The target is the iron-sulfur cluster insertion protein ErpA from Alphaproteobacteria.

Target sequence: MTDTNSSAPLTLSAAAAKRINAIVKAENKPELMVRLEVLGGGCSGYQYRFGFEAAFSAHEDVIIERDGARLVVDKTSLELLQGSEIDYAESLMEAGFKVNNPHATASCGCGSSFSV

Starting nanobody, numbered sequentially rather than by an antibody scheme: QVQLVESGGGLVQAGDSLRLSCAASGRTFGLIVMAWFRQAPGKEREFVAAIVLFSGSTYYADSVRGRFTISKDNAKNTVNLRMNSLKSEDTAIYYCAADKWLYLGITPTEELFDYWGQGTQVTVSS

All structures and outcomes here come from computer predictions, not from laboratory measurements.

## Trial 1: all three CDRs

Ile32→Phe + Ser55→Asp + Leu102→Ile + Ile106→Leu is predicted to destabilize the complex severely. In the starting design, which remains the template, binder Ile32 rests on the target's Gly51 and Phe52, while Leu102 forms a backbone hydrogen bond with the target's Phe50. The variant cannot be placed reliably. A bulky ring at 32 or branching near the backbone at 102 might disturb the fit, but neither is tested alone.

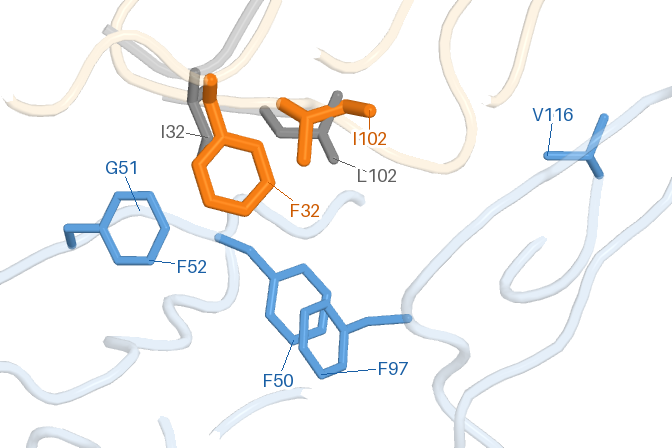
Ile32→Phe and Leu102→Ile near the target's Phe50, Gly51 and Phe52, with old side chains gray, new ones orange and target residues blue. In every panel, a dashed line is a polar contact in that particular model; some don't hold up in repeat predictions, and the text doesn't count them.

## Trial 2: CDR1

With Phe29→Trp, predicted affinity increases. Both rings lie against the target's Lys29 and Leu32, so the partners are unchanged. The larger indole probably covers more of the leucine and the lysine's hydrocarbon stem. Trp29 joins the template.

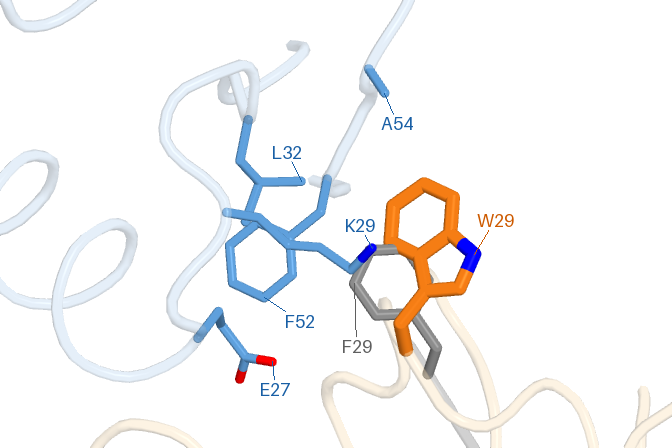
Phe29→Trp beside the target's Lys29 and Leu32.

## Trial 3: CDR2 and CDR3

Phe54→Ser + Tyr103→Thr + Leu104→Ser + Glu110→Asp comes out far behind in the prediction and is dropped. In the template, Phe54 meets the target's Ile23 and Phe97, Tyr103 its Leu39 and Arg49, and Leu104 its Tyr48 and Phe50, among others. No dependable binding arrangement emerges for the variant. Putting small, polar serines on two hydrophobic patches is a plausible cause, though the replacements cannot be separated.

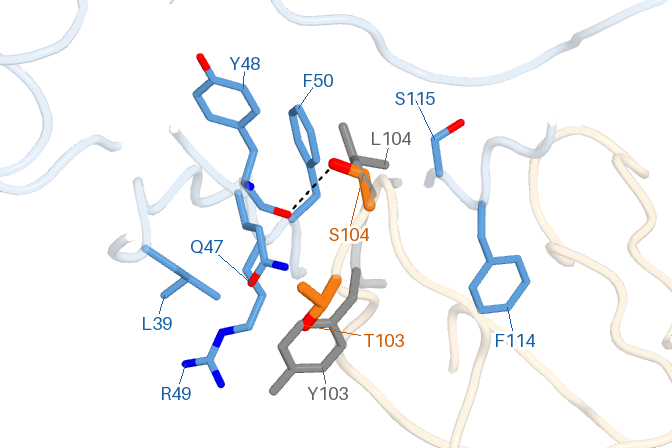
Leu104→Ser and Tyr103→Thr with the target's Leu39, Tyr48, Arg49 and Phe50.

## Trial 4: CDR1 and CDR2

Predicted affinity decreases with Leu31→Tyr + Ser57→Leu, so the template stands. Binder position 31 loses its faint touch on the target's Phe52, while Leu57 sits more fully against the target's Ala95 than serine does. Giving up serine's hydroxyl may matter, but the contacts offer no clear explanation.

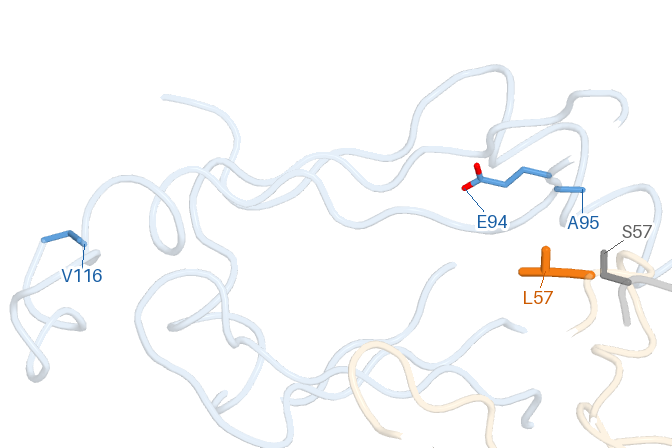
Ser57→Leu near the target's Glu94, Ala95 and Val116.

## Trial 5: all three CDRs

Gly30→Lys + Phe54→Leu + Leu104→Ile + Gly105→Asp lowers predicted affinity sharply and is not kept. Leu54 retains the backbone hydrogen bond to the target's Arg19 and the contact with Ile23, but trades Phe97 for Phe52. Ile104 keeps its backbone bond to the target's Tyr48, yet its side chain meets only Phe50. Lys30 and Asp105 gain no firm partner. Thinner hydrophobic contact, or the loss of two flexible glycines, could be responsible.

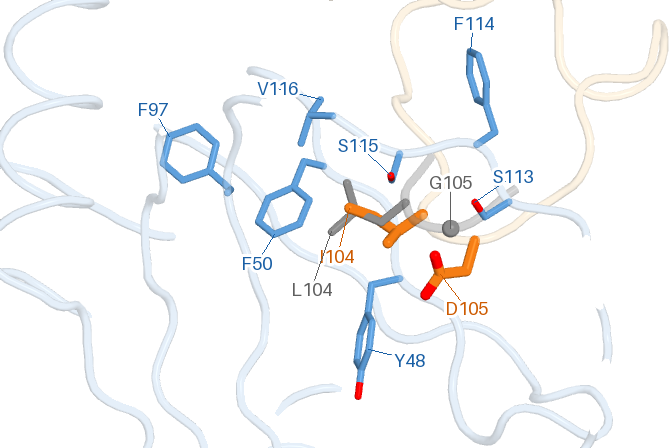
Leu104→Ile and Gly105→Asp near the target's Tyr48, Phe50 and Phe114.

## Trial 6: CDR3

Trp101→Glu + Tyr103→Trp is predicted to destabilize the complex greatly, leaving the template unchanged. Binder Trp101 normally spreads across the target's Arg35, Glu37, Arg49, Phe50 and Gly51, and Tyr103 hydrogen bonds to Arg49. The variant's position is too uncertain to read contacts from. Glutamate might seem suited to the arginines, but it gives up a broad, flat surface and could repel Glu37. The larger ring at 103 may also contribute.

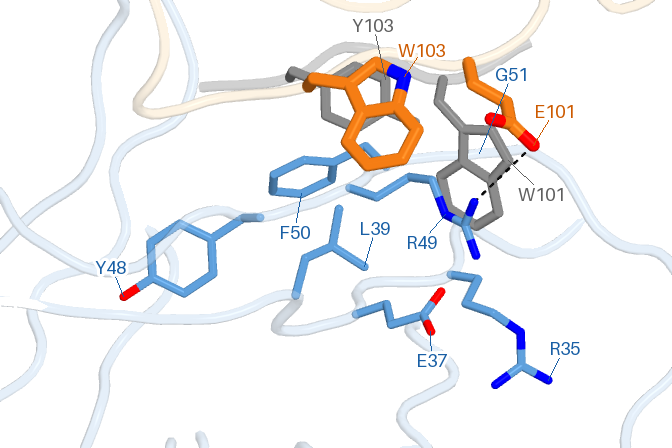
Trp101→Glu and Tyr103→Trp with the target's Arg35, Glu37, Leu39 and Arg49.

## Trial 7: CDR3

Leu104→Ile + Pro108→Ile comes out ahead in the prediction, and both enter the template. Ile104 preserves the backbone bond to the target's Tyr48 and the contacts with Tyr48, Phe50 and Phe114, exchanging Ser113 for Ser115 and Val116. Where Pro108 has no lasting partner, Ile108 lies along the target's Ser112 to Phe114 and forms a backbone hydrogen bond with Ser112, perhaps using the amide hydrogen that proline lacks.

Binder Val33, Ala50 and Phe113 also gather around the target's Phe114, although Trp101 loses Glu37. A better hold on the target's C-terminal tail may explain the gain. Ile104 also appears in trial 5, so its effect may depend on its neighbors.

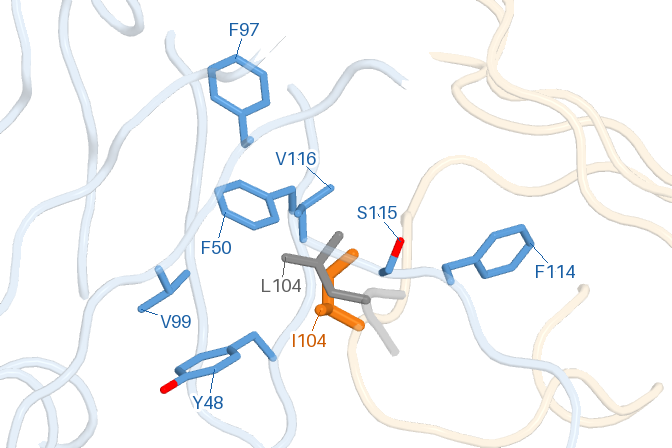
Leu104→Ile among the target's Tyr48, Phe50, Phe114 and Val116.

## Trial 8: CDR3

Ile106→Val + Thr107→Pro leaves predicted affinity about the same and is not adopted. Valine meets the target's Gln47 just as isoleucine does. Pro107 settles against the target's Cys110, which threonine only grazes, while binder Ile104 loses Ser115 and Val116. These small shifts may cancel.

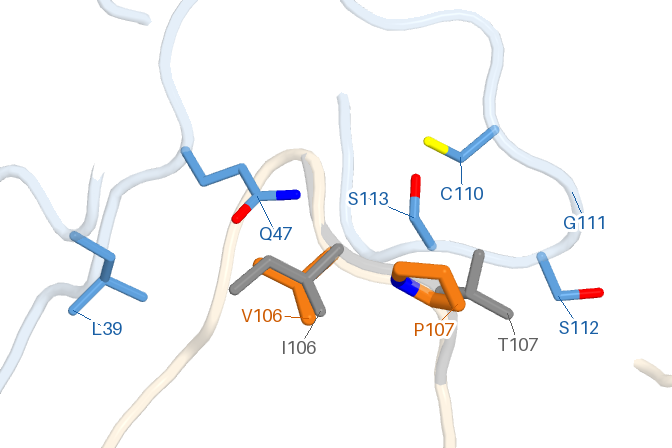
Ile106→Val and Thr107→Pro near the target's Gln47 and Cys110.

## Trial 9: all three CDRs

Gly30→Met + Phe54→Ile + Tyr59→Leu + Ile108→Thr falls far behind the template in the prediction. Ile54 lacks the backbone bond to the target's Arg19 and the contact with Phe97, lying instead against Ile23, Glu27 and Phe52. Thr108 lets go of the target's tail, as does binder Ile104, while positions 30 and 59 keep their partners. Two regions seem to loosen together, so the loss has no single evident cause.

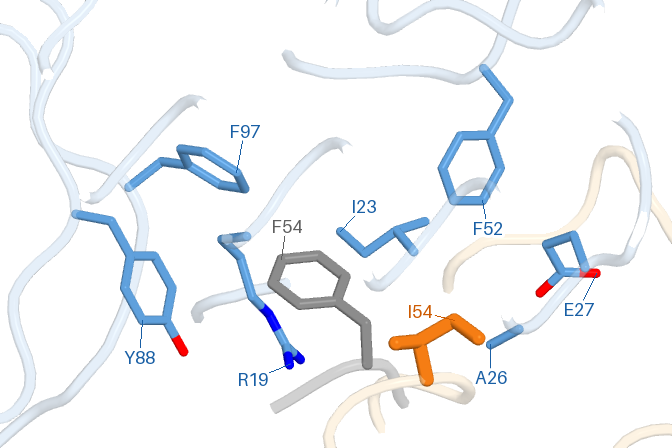
Phe54→Ile among the target's Arg19, Ile23, Glu27, Phe52 and Phe97.

## Trial 10: all three CDRs

Predicted affinity drops steeply with Val33→Thr + Phe54→His + Ser57→Leu + Tyr103→Leu, and the set is discarded. In the template, Val33 touches the target's Phe114, Ser57 hydrogen bonds to the backbone of Ala95, and Tyr103 bonds to Arg49. The variant finds no convincing placement. Leucine cannot make either side-chain bond, and histidine is probably too polar for the target's Ile23 and Phe97.

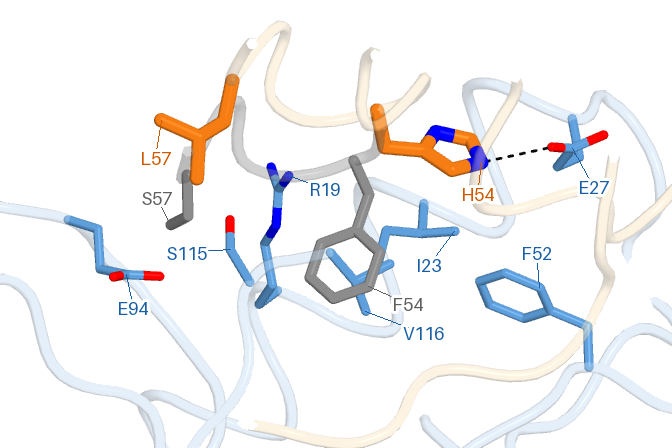
Phe54→His and Ser57→Leu near the target's Arg19, Ile23 and Glu94.

## Trial 11: CDR1 and CDR3

Trp29→Met + Ile106→Lys is predicted to destabilize the complex, so neither is kept. Met29 still reaches the target's Lys29 but no longer Leu32, suggesting that a ring covers this patch better than a flexible chain. Lys106 maintains the contact with the target's Gln47, though its added charge may carry a cost.

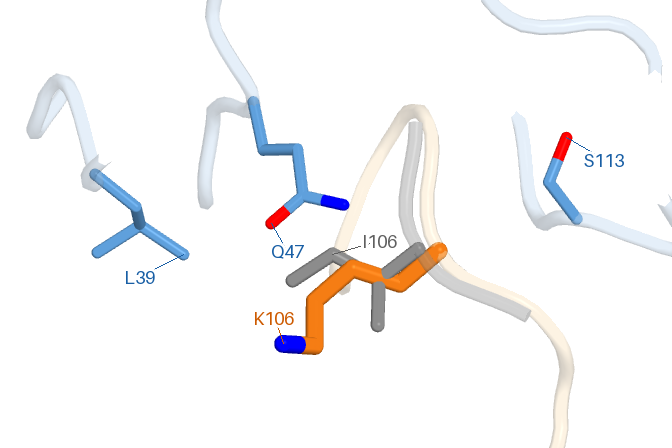
Ile106→Lys near the target's Leu39 and Gln47.

## Trial 12: all three CDRs

Trp29→Phe + Val33→Thr + Ser55→Glu + Ile106→Val comes out roughly level in the prediction, and the template stays. Phe29 and Val106 keep the existing partners. Glu55 adds hydrogen bonds to the target's Tyr88 and the backbone of Gly96, while binder positions 33, 50 and 104 lose the target's Phe114. The new bonds may offset that loss and the return to the smaller ring at 29.

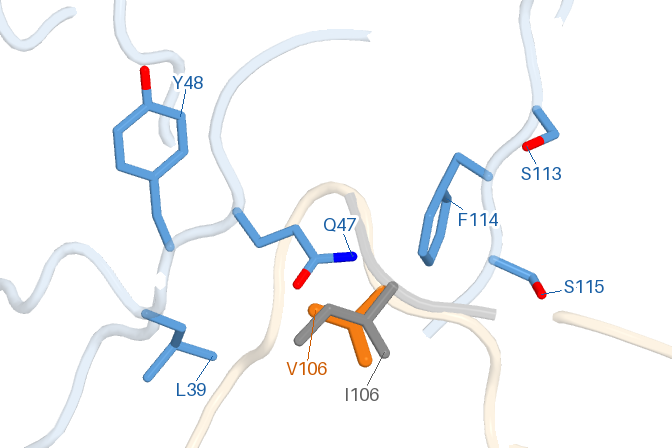
Ile106→Val near the target's Leu39, Gln47 and Tyr48.

## Trial 13: CDR3

Asp99→Thr + Tyr103→Thr + Ile106→Val + Thr107→Pro is predicted to stabilize the complex, and all four pass into the template. Thr103 stays against the target's Arg49 but gives up tyrosine's hydrogen bond and its contact with Leu39. Val106 still meets Gln47, and neither Thr99 nor Pro107 holds the target consistently. Binder Trp101 regains the target's Glu37, while several tail contacts disappear.

The contacts do not readily explain the gain. Since the replacements at 106 and 107 are neutral in trial 8, those at 99 and 103 are the likelier contributors, perhaps by favoring an extended loop, as threonine often does. The result also suggests that Thr103 is not the main problem in trial 3.

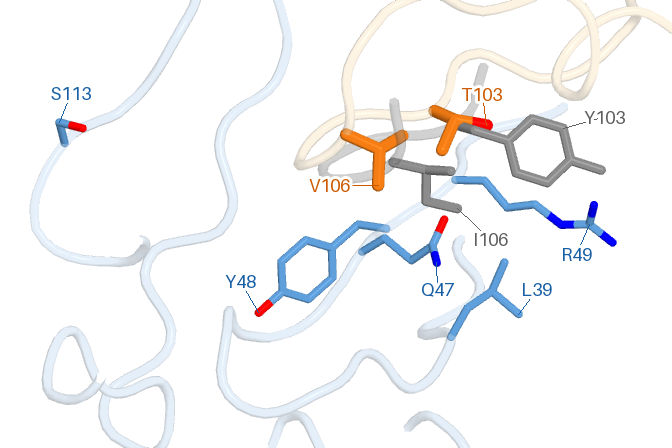
Tyr103→Thr and Ile106→Val with the target's Leu39, Gln47 and Arg49.

## Trial 14: CDR2

Phe54→Tyr alone decreases predicted affinity and is set aside. Tyrosine keeps the backbone bond to the target's Arg19 and the contacts with Ile23 and Phe97, while binder Ile104 loses side-chain contact with Tyr48. The added hydroxyl gains no hydrogen bond, so it may be poorly accommodated in this hydrophobic site.

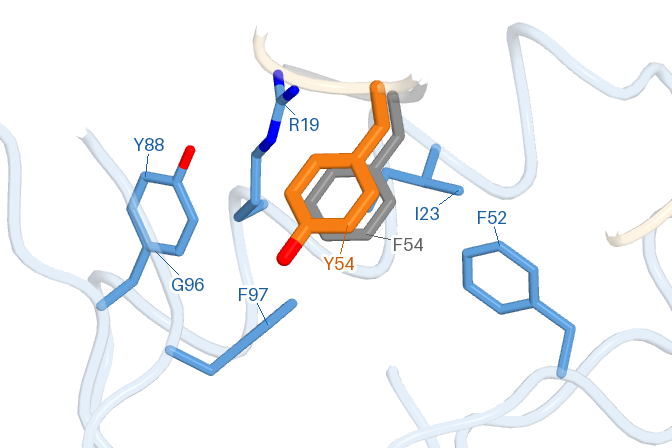
Phe54→Tyr among the target's Arg19, Ile23 and Phe97.

## Trial 15: CDR3

The prediction puts Trp101→Asp + Ile104→Leu far behind the template. Trp101 and Ile104 together cover the target's strand from Tyr48 to Gly51, and the variant yields no trustworthy complex. Leucine at 104 is tolerated in earlier templates, so suspicion falls on exchanging the indole for a small acid, echoing trial 6.

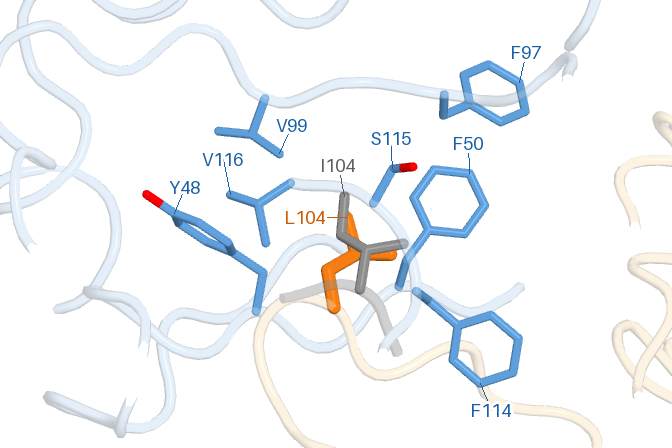
Ile104→Leu near the target's Tyr48, Phe50 and Phe97.

## Trial 16: all three CDRs

With Leu31→Met + Ser55→Arg + Ile104→Val + Gly105→Glu, predicted affinity decreases greatly, and nothing is carried forward. Arg55 hydrogen bonds to the backbone of the target's Ala95 and Ser115, and Glu105 bonds to Ser44. However, binder Ser57 loses its bond to Ala95, and the shorter Val104 loses the target's Phe50 despite reaching the tail. Met31 stays clear of the target. The new polar contacts apparently cannot repay these losses or the removal of glycine.

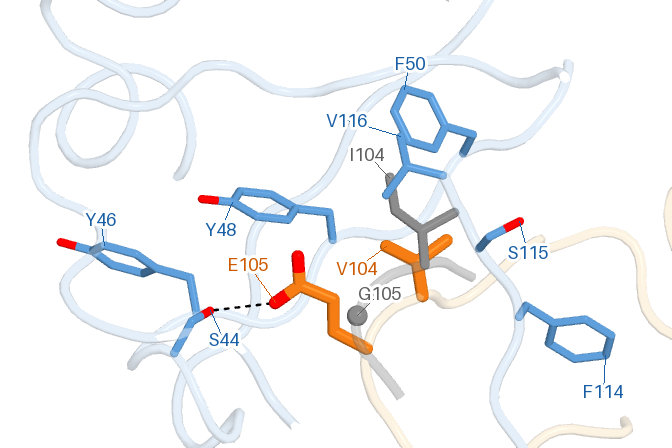
Ile104→Val and Gly105→Glu with the target's Ser44, Tyr48 and Phe50.

## Trial 17: CDR3

Ile104→Pro + Gly105→Met is predicted to destabilize the complex drastically and is rejected. The template's Ile104 pairs its backbone with the target's Tyr48, whereas the variant has no well-defined position. Proline lacks an amide hydrogen and restricts the backbone, which could break this pairing. Methionine may also hinder a bend that glycine allows.

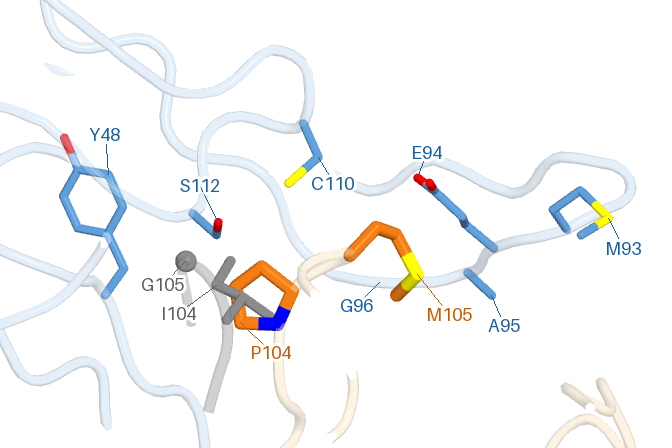
Ile104→Pro and Gly105→Met with the target's Tyr48, Met93 and Ala95.

## Trial 18: CDR3

Leu102→Val + Thr103→Ser comes out far behind in the prediction, so the template is retained. Val102 keeps the backbone bond to the target's Phe50 and adds contacts with Phe50, Phe114 and Val116, but Ser103 only brushes Arg49. In CDR2, binder Phe54 loses the target's Phe97 and Ser57 loses its bond to Ala95. A small CDR3 change may therefore shift how the whole nanobody sits.

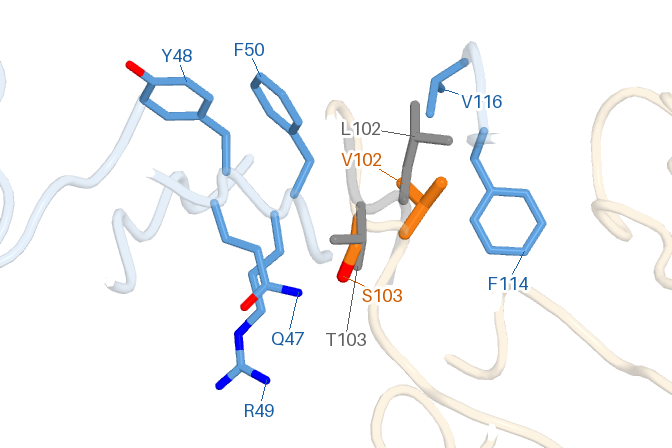
Leu102→Val and Thr103→Ser with the target's Arg49, Phe50 and Phe114.

## What the predictions favor

The best design is the template from trial 13, which is confidently modelled and far ahead of the start in predicted affinity. It carries Phe29→Trp + Asp99→Thr + Tyr103→Thr + Leu104→Ile + Ile106→Val + Thr107→Pro + Pro108→Ile.

Final sequence: QVQLVESGGGLVQAGDSLRLSCAASGRTWGLIVMAWFRQAPGKEREFVAAIVLFSGSTYYADSVRGRFTISKDNAKNTVNLRMNSLKSEDTAIYYCAATKWLTIGVPITEELFDYWGQGTQVTVSS

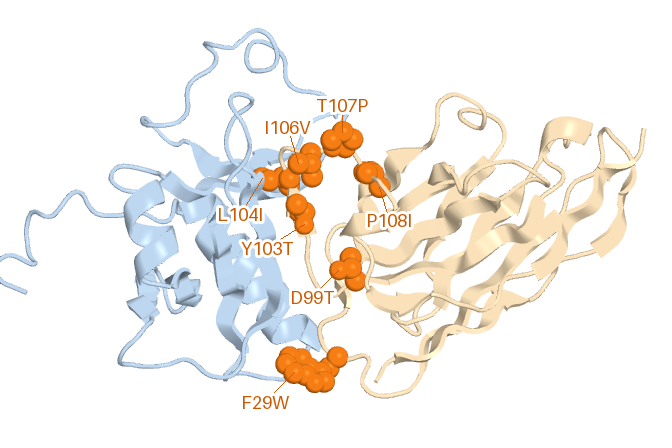
The final complex, with the target pale blue, the binder pale orange and side chains that differ from the start as orange spheres.

The predictions favor a CDR3 that runs along the target's strand, with Leu102 and Ile104 making backbone hydrogen bonds to Phe50 and Tyr48. Binder position 101 suits tryptophan, spanning the target's Arg35, Glu37 and Arg49 to Gly51. Position 104 suits isoleucine or leucine. Threonine or tyrosine serves at 103 against the target's Arg49, and valine or isoleucine at 106 against Gln47.

Outside CDR3, they favor Phe54 against the target's Ile23 and Phe97, with its backbone bonded to Arg19, and an aromatic ring at 29, preferably tryptophan, on the target's Leu32. The final design also retains Ile32 on the target's Gly51 and Phe52, and Ser57 bonded to the Ala95 backbone. Contacts with the target's tail come and go, making them a less dependable guide.

The predictions argue against acids at 101, proline or smaller side chains at 104, and replacing Phe54, Gly105, Leu102 or Ser57. Of these warnings, only tyrosine at 54 is tested alone. Extra hydrogen bonds at the margins do not reliably raise predicted affinity, so the backbone pairing and the hydrophobic contacts around it deserve priority.